Designing a Minibinder for a Bacillaceae DUF1878 Protein

The surface covered by the binder was a largely helical face of a DUF1878 domain-containing protein from Bacillaceae. One stretch presented histidines, an arginine, a threonine and a methionine. The next offered aromatic rings and leucines around an aspartate, and a glutamate joined the site from near the end of the chain.

Target sequence: MKSEQLNKIIEKVVEGIYKDYPEILERFGERGKQKCFEDNEHHFRHLETALNMNNNQFFIDYALWLNNVLTSRGMKTEHLIDNFKRIDQVLLAETDFCNKESYQSMLSEAIEELYNIELI

Starting binder, a helical protein of 70 residues: QVSRARVLRIFEQYKADPQGSGFLVALINAAEGGASEEEIKKLSDEQQLEAFRRVVQNPEALERLRERLR

Folding the sequences together gives this model.
């Protein structure tokens, strides 16, 4: 995957998050925006890892593990779900993204598992 | 089937990133039991790599982690 294309995708995701959750900018400033970008780099790296392992479960377990980490720090599962939904929406608009359907399938499954955690 | 070279590259990617290292430790802990995450963190990189190779060879390891996280 080319880093220039990936950076543009992540920029769109981060801008959308900050548009809908401006309180994150107020709380964390520009450093928080940089961390949001880095977190999305991690999401894409784990998607790629799951593909390279031929095992979608690597991404699903990453998502569940990350949710436990974030909620232990006072964040809400719905914020992680929103982030993954935004990645899916930005990828849908990309015509040339390699492995788009596989990434979207993993994102959809992770979102379902995160919803299931909230329902118990 | 995942090659040994690919597994090593992925391990190195996890070790290069604090978040990836945390997830790697959680995987090994779930797969092998007995050792705490703190004990796993103290292992040498070679020891962690061999544990990760066992995780990759054992599909139940990922299922055990998933069950613990639910």
């Amino acid at each position: 995957m080319k880093s220039e294309q990936l950076n543009k995708i992540i920029e769109k995701v981060v801008e959308g998050i900050y548009k809908d959750y401006p309180e994150i900018l107020e709380r964390f400033g520009e450093r928080g925006k940089q961390k949001c970008f880095e977190d999305n780099e991690h999401h894409f790296r784990h998607l790629e890892t799951a593909l390279n392992m031929n095992n979608n479960q690597f991404f699903i377990d990453y998502a569940l593990w990350l949710n436990n980490v974030l909620t232990s720090r006072g964040m809400k599962t719905e914020h992680l779900i929103d982030n993954f939904k935004r990645i899916d929406q930005v990828l849908l608009a990309e015509t040339d993204f390699c492995n788009k359907e596989s990434y979207q399938s993993m994102l959809s499954e992770a979102i379902e598992e995160l919803y299931n955690i909230e329902l118990i | 089937q995942v090659s040994r070279a690919r597994v090593l590259r992925i391990f190195e990617q996890y070790k290069a990133d604090p978040q990836g290292s945390g997830f790697l430790v959680a995987l090994i802990n779930a797969a092998e039991g007995g050792a705490s995450e703190e004990e796993i963190k103290k292992l040498s990189d070679e020891q962690q790599l061999e544990a990760f190779r066992r995780v990759v060879q054992n599909p139940e390891a990922l299922e055990r982690l998933r069950e613990r996280l639910r």

At the outset, the binder's first helix and the loop after it lay along target His42, Arg45, His46, Thr49 and Met53. Its second helix met target Tyr62 and Trp65, its fourth touched Met53, and its fifth ran from Gln57 to Trp65. Nothing was assayed: the structures and all effects on binding were predicted by a model. Each design made replacements in the best binder so far, called the baseline.

1. Replacing isoleucine 10 with alanine and leucine 62 with glutamine was strongly favored by the calculation. In the first helix, Ala10 kept the contact with target Met53 but gave up Thr49, which binder Gln13 and Tyr14 then engaged. In the fifth helix, Gln62 lay against target Gln57 and Phe58 as leucine had, and its amide added a hydrogen bond to Asp61. A closer fit of the first helix or the new polar pairing could have contributed, but their shares could not be separated. Both replacements entered the baseline.

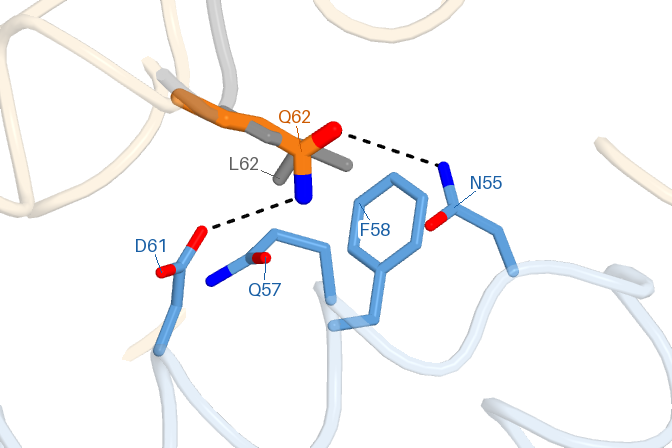
Leucine 62 (old side chain, gray) to glutamine (new, orange), with target Asn55, Gln57, Phe58 and Asp61 in blue. Each close-up shows one of several predicted models, with close polar atoms joined by dashes; the text goes by what most predictions agree on, which may be fewer bonds.

2. A design combining aspartate 17 to leucine with arginine 66 to glutamine ranked about level with the baseline. Loop residue Asp17 had formed a hydrogen bond to target His42 and a salt bridge to Arg45, whereas leucine simply rested against these and His46. Binder position 66 exchanged contact with target Gln57 for a hydrogen bond to Asp61. Gains and losses may have cancelled, and neither replacement was kept.

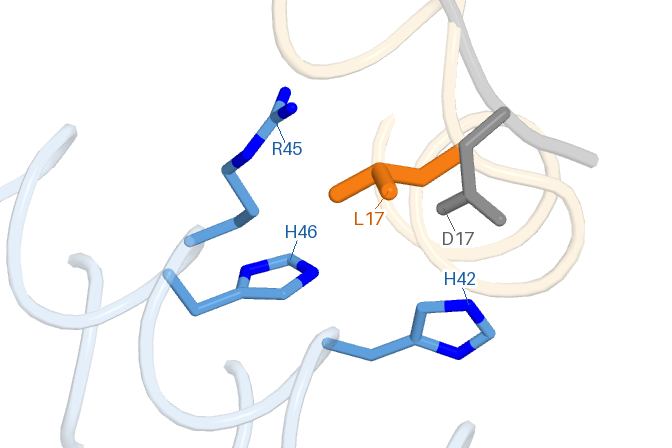
Aspartate 17 to leucine, with target His42, Arg45 and His46.

3. Alanine 10 to phenylalanine, together with valine 56 to threonine, ranked far worse. Phe10 left target Met53 for Arg45, His46 and Thr49, while Thr56 retained target Met53 and added Phe58. The binder shifted, and its Gln13 and Tyr14 lost their hold on target Thr49. The bulky ring plausibly crowded out its neighbors, although the threonine may have played a part. The baseline stood.

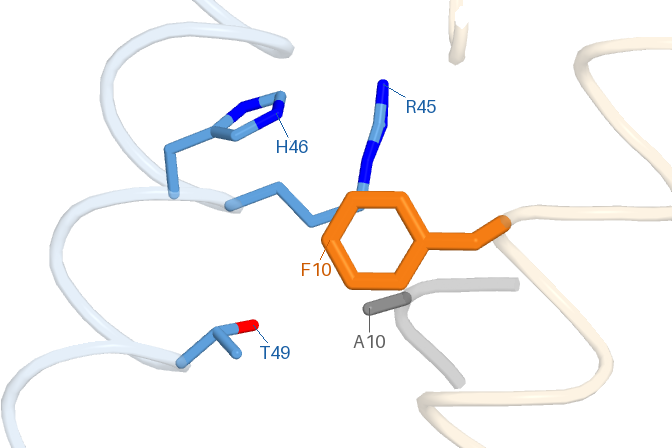
Alanine 10 to phenylalanine, with the old binder laid onto the new pose beside target Arg45, His46 and Thr49.

4. The replacement of glutamine 19 by tyrosine was predicted to boost binding. From the second helix, glutamine had touched target His42, Tyr62 and Trp65. Tyrosine preserved these contacts, extended to target Asp39 and Leu66, and formed hydrogen bonds with Lys35 and Asp39. A ring tipped with a hydroxyl appeared well matched to an aromatic patch bordered by charges. This design became the baseline.

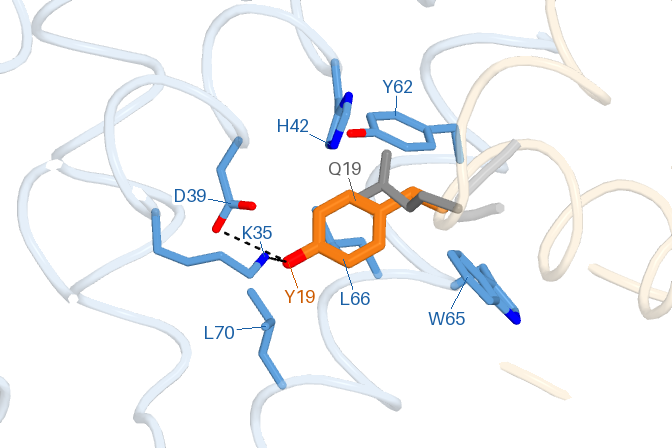
Glutamine 19 to tyrosine, among target Lys35, Asp39, His42, Tyr62, Trp65 and Leu66.

5. Changing tyrosine 14 to leucine made the design less likely to bind, by the model. Tyrosine had reached from the first helix to target His46 and Thr49, but leucine met Phe58 instead. Other contacts lapsed, including that of binder Tyr19 with target Trp65. The shorter, branched side chain probably could not fill the place of the ring, and Tyr14 was retained.

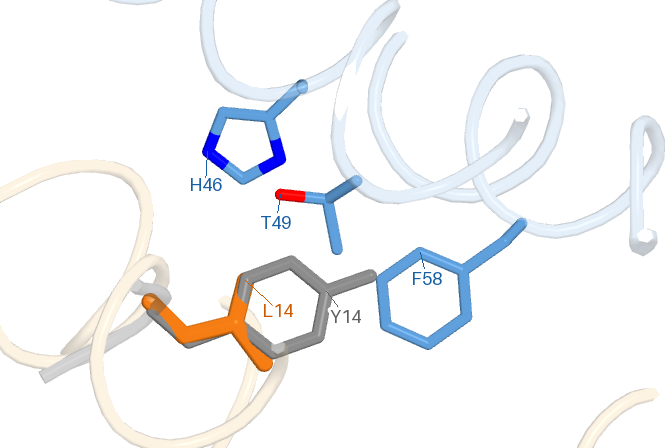
Tyrosine 14 to leucine, near target His46, Thr49 and Phe58.

6. The calculation was about indifferent to leucine 27 to methionine paired with glutamine 62 to phenylalanine. In the second helix, Met27 touched target Phe58 just as leucine had. Phe62 stayed against target Gln57 and Phe58 but lacked the hydrogen bonds that glutamine made to Asn55 and Asp61. Those bonds therefore seemed dispensable in this combination, perhaps offset by a broader nonpolar surface. The baseline was unchanged.

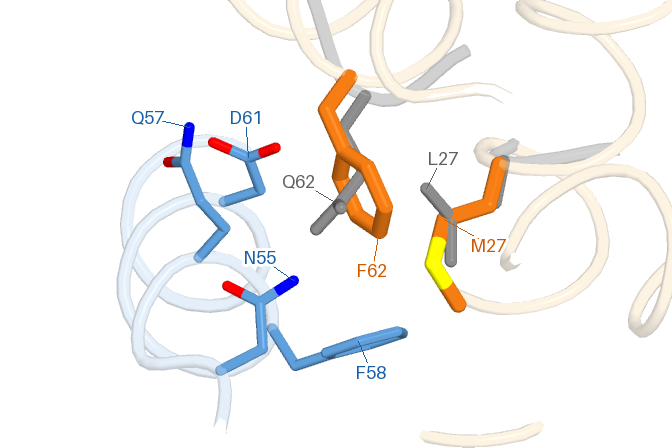
Glutamine 62 to phenylalanine and leucine 27 to methionine, with target Asn55, Gln57, Phe58 and Asp61.

7. Aspartate 17 to glutamate ranked better. Glutamate stayed against target His42 and Arg45 and kept a hydrogen bond to His46, but lacked the aspartate's bond to His42 and salt bridge to Arg45. Binder Gln13 meanwhile moved its hydrogen bond from target Thr49 to Arg45. The extra methylene may have let the loop sit more comfortably, although the contacts alone did not explain the gain. Glu17 was carried forward.

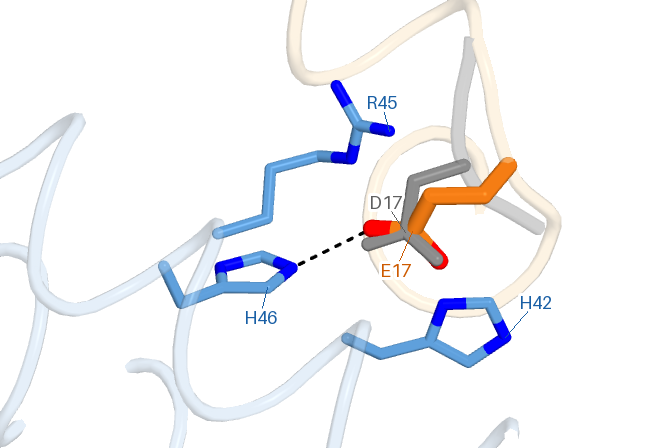
Aspartate 17 to glutamate, beside target His42, Arg45 and His46.

8. Leucine 27 to glutamine and valine 56 to alanine together left predicted binding about the same. Gln27 still met target Phe58, while Ala56, in the fourth helix, only grazed target Met53. A few contacts disappeared elsewhere, among them the hydrogen bond from binder Gln62 to target Asp61. Neither of the original hydrophobic side chains appeared essential, but the design was not adopted.

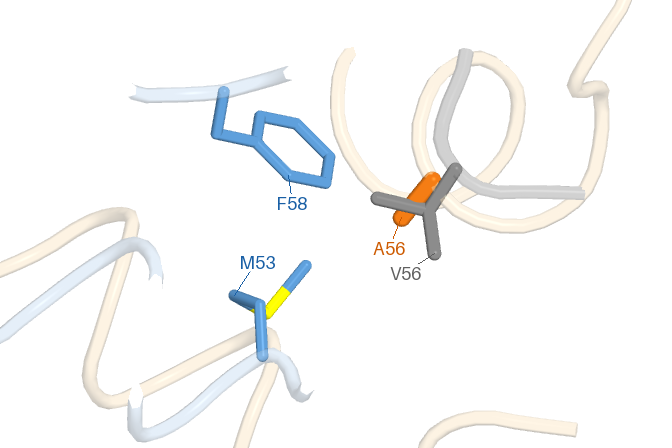
Valine 56 to alanine, with target Met53 and Phe58.

9. Phenylalanine 23 to leucine was disfavored by the calculation. The ring, projecting from the second helix, had spanned target His46, Phe58, Asp61, Tyr62 and Trp65. Leucine fell short of His46 and Phe58. Hydrophobic character alone was apparently insufficient here, where a broad, flat side chain could join both stretches of the target surface. Phe23 stayed in the baseline.

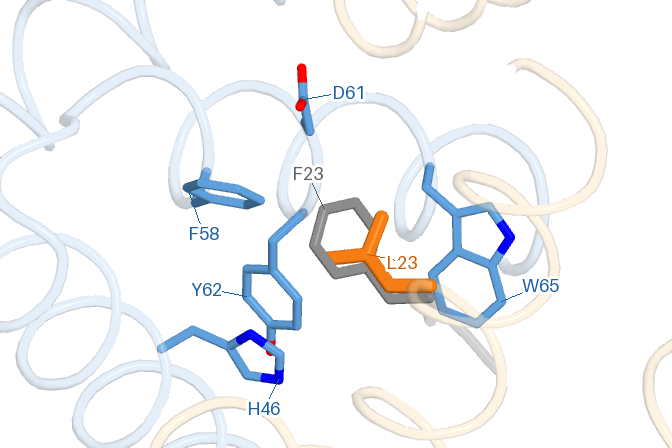
Phenylalanine 23 to leucine, among target His46, Phe58, Asp61, Tyr62 and Trp65.

10. With glutamate 17 to alanine and glutamine 62 to asparagine, the design was far less likely to bind, by the model. Glu17 had engaged target His42, Arg45 and His46, and Gln62 had engaged target Asn55, Phe58 and Asp61. The new binder could not be placed reliably, so its contacts were unknown. Shortening side chains at separate parts of the interface may have removed too much support at once, but neither replacement could be blamed alone. Both were discarded.

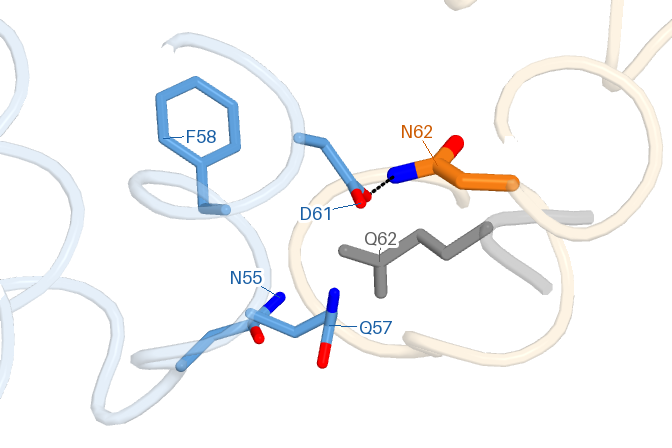
Glutamine 62 to asparagine, with target Asn55, Gln57, Phe58 and Asp61.

11. On its own, leucine 27 to glutamine ranked much like the baseline. Glutamine maintained the contact with target Phe58, although binder Phe23 slipped away from target His46 and Phe58, and binder Gln62 lost its bond to target Asp61. Phe23 had lost the same partners when changed to leucine in design 9, so those particular contacts were probably not the whole reason for that result. Leu27 remained.

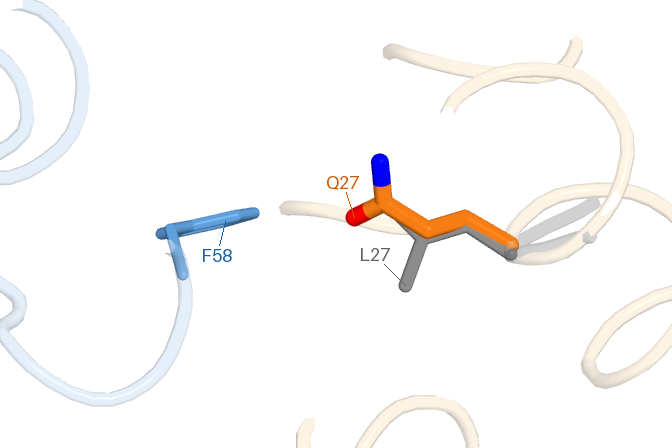
Leucine 27 to glutamine, beside target Phe58.

12. Leucine 69 to lysine was predicted to diminish binding greatly. Near the end of the fifth helix, leucine had nestled against target Leu64, Trp65 and Asn68. Lysine found no lasting partner, and the binder adopted a different pose. The likely cause was the cost of bringing a charged group onto a largely nonpolar patch, along with the loss of leucine's packing. The replacement was dropped.

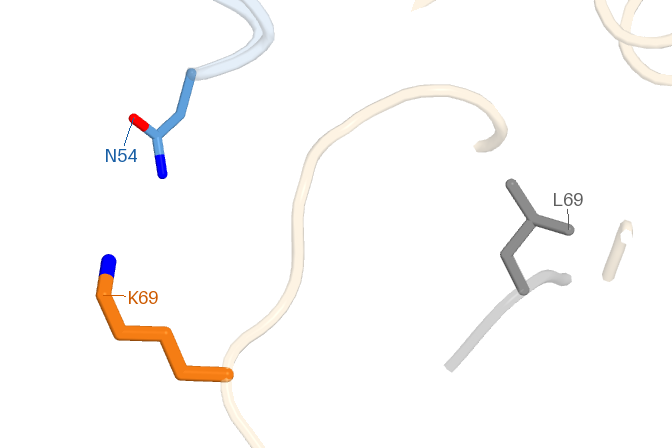
Leucine 69 to lysine, with the old binder laid onto the new pose and target Asn54 drawn.

13. Alanine 16 to serine was neither favored nor disfavored to any clear degree. At the end of the first helix, both side chains merely brushed target Arg45. The added hydroxyl gained no partner on the target, as might be expected at the rim of an interface, and the baseline kept its alanine.

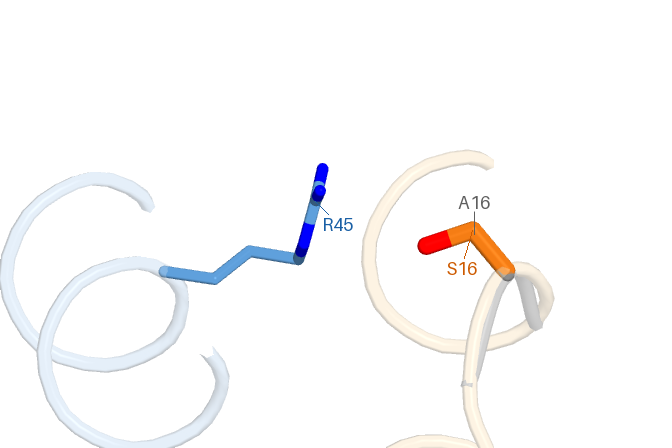
Alanine 16 to serine, near target Arg45.

14. Returning tyrosine 19 to glutamine ranked worse. Glutamine still touched target His42 and Trp65, but gave up the hydrogen bond to Asp39 and the packing against Asp39, Tyr62 and Leu66. This mirrored design 4 and supported the inference that the reach of tyrosine mattered, now with binder Glu17 nearby. Tyr19 was kept.

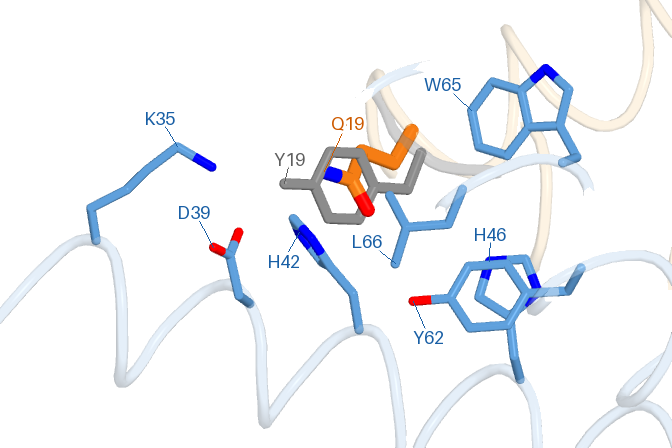
Tyrosine 19 to glutamine, among target Lys35, Asp39, His42, His46, Tyr62, Trp65 and Leu66.

15. The pairing of alanine 10 to isoleucine with phenylalanine 23 to glutamine was strongly disfavored by the calculation. Ala10 had touched target Met53, and Phe23 had occupied the aromatic middle of the site. No dependable arrangement of the new complex emerged. Restored bulk at position 10 and a polar amide in place of the ring were both plausible causes, consistent with designs 1 and 9. Neither was carried forward.

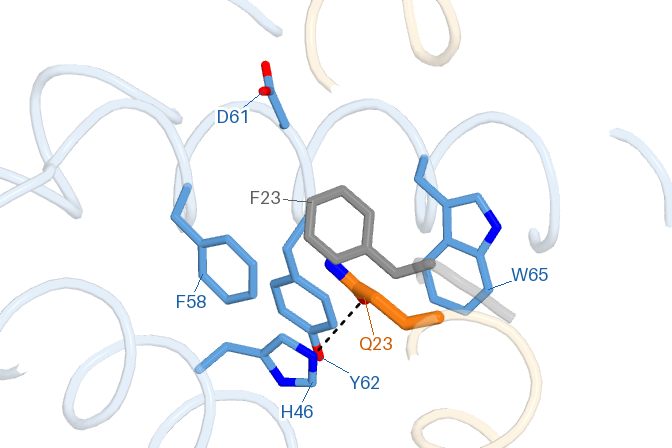
Phenylalanine 23 to glutamine, with target His46, Phe58, Asp61, Tyr62 and Trp65.

16. Valine 56 to alanine, made alone, left the design about as likely to bind, by the model. Valine's contact with target Met53 dwindled to a glancing one, as in design 8. Binder Ala10 and Phe52 also lay against that methionine, which may have made the valine redundant. The baseline did not change.

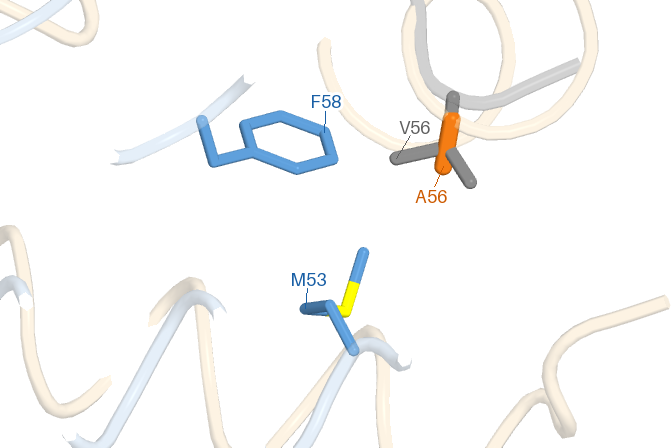
Valine 56 to alanine, beside target Met53 and Phe58.

17. Glutamine 13 to alanine had little effect on predicted binding. This first-helix position lost its hydrogen bond to target Arg45 but remained in contact with that residue. Hydrogen bonds at a protein surface compete with water, which could explain why this one seemed to add so little. Gln13 was retained.

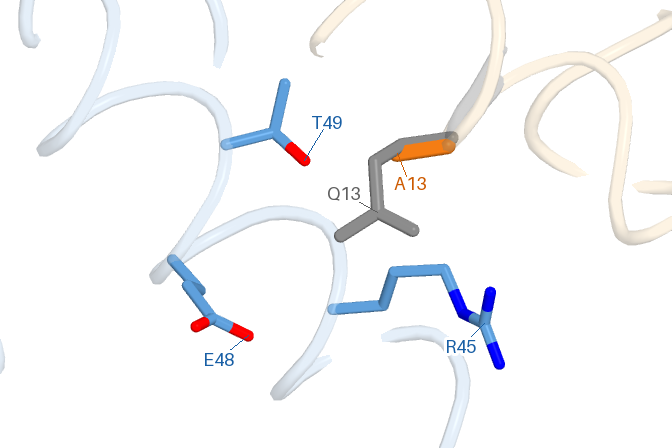
Glutamine 13 to alanine, with target Arg45, Glu48 and Thr49.

18. Changing glutamate 32 to leucine gave about the same rank as the baseline. Neither side chain made persistent contact with the target from this loop, so its chemistry presumably mattered little to recognition. Binder Gln13 lost its bond to target Arg45, again without evident cost. The replacement was not kept.

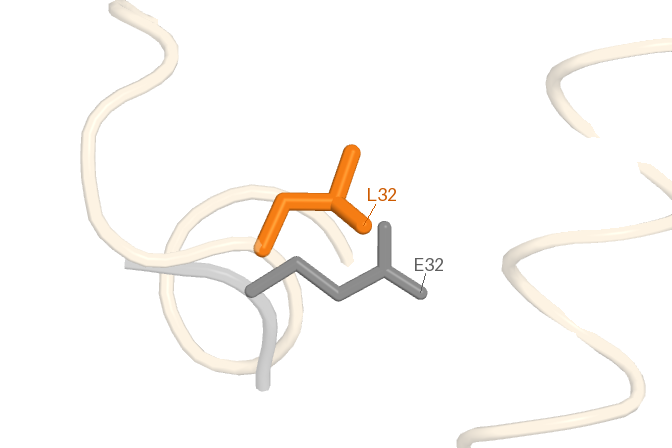
Glutamate 32 to leucine, with no target residue close enough to be drawn.

The best binder overall was design 7, which carried isoleucine 10 to alanine, aspartate 17 to glutamate, glutamine 19 to tyrosine and leucine 62 to glutamine. It ranked far better than the starting binder, and its interface was predicted with confidence.

Final sequence: QVSRARVLRAFEQYKAEPYGSGFLVALINAAEGGASEEEIKKLSDEQQLEAFRRVVQNPEAQERLRERLR

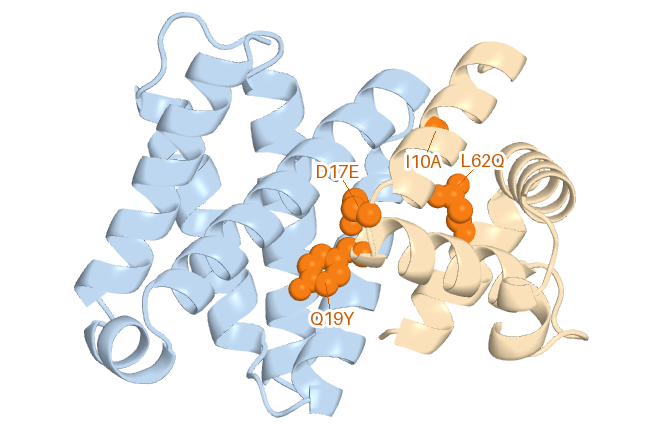
The whole final complex, with the target in pale blue, the binder in pale orange and the side chains that differ from the start as orange spheres.

Against this target, the predictions favored an interface carried by aromatic and nonpolar side chains. They preferred tyrosine at binder position 14 against target His46 and Thr49, tyrosine at 19 reaching from target Tyr62 and Trp65 to Asp39, phenylalanine at 23 across the middle of the site, and leucine at 69 on target Leu64 and Trp65. Beside the target's histidines and Arg45, glutamate was preferred to aspartate at binder position 17. A small residue at 10 and glutamine at 62 were favored as a pair, though neither was tested alone. Binder positions 13, 16, 27, 32 and 56 tolerated the replacements tried.

The predictions argued against exchanging the rings at binder positions 14, 19 or 23 for smaller side chains, and strongly against lysine at 69. On the less direct evidence of paired replacements, they also disfavored bulk at 10 and shortening 17 and 62 together.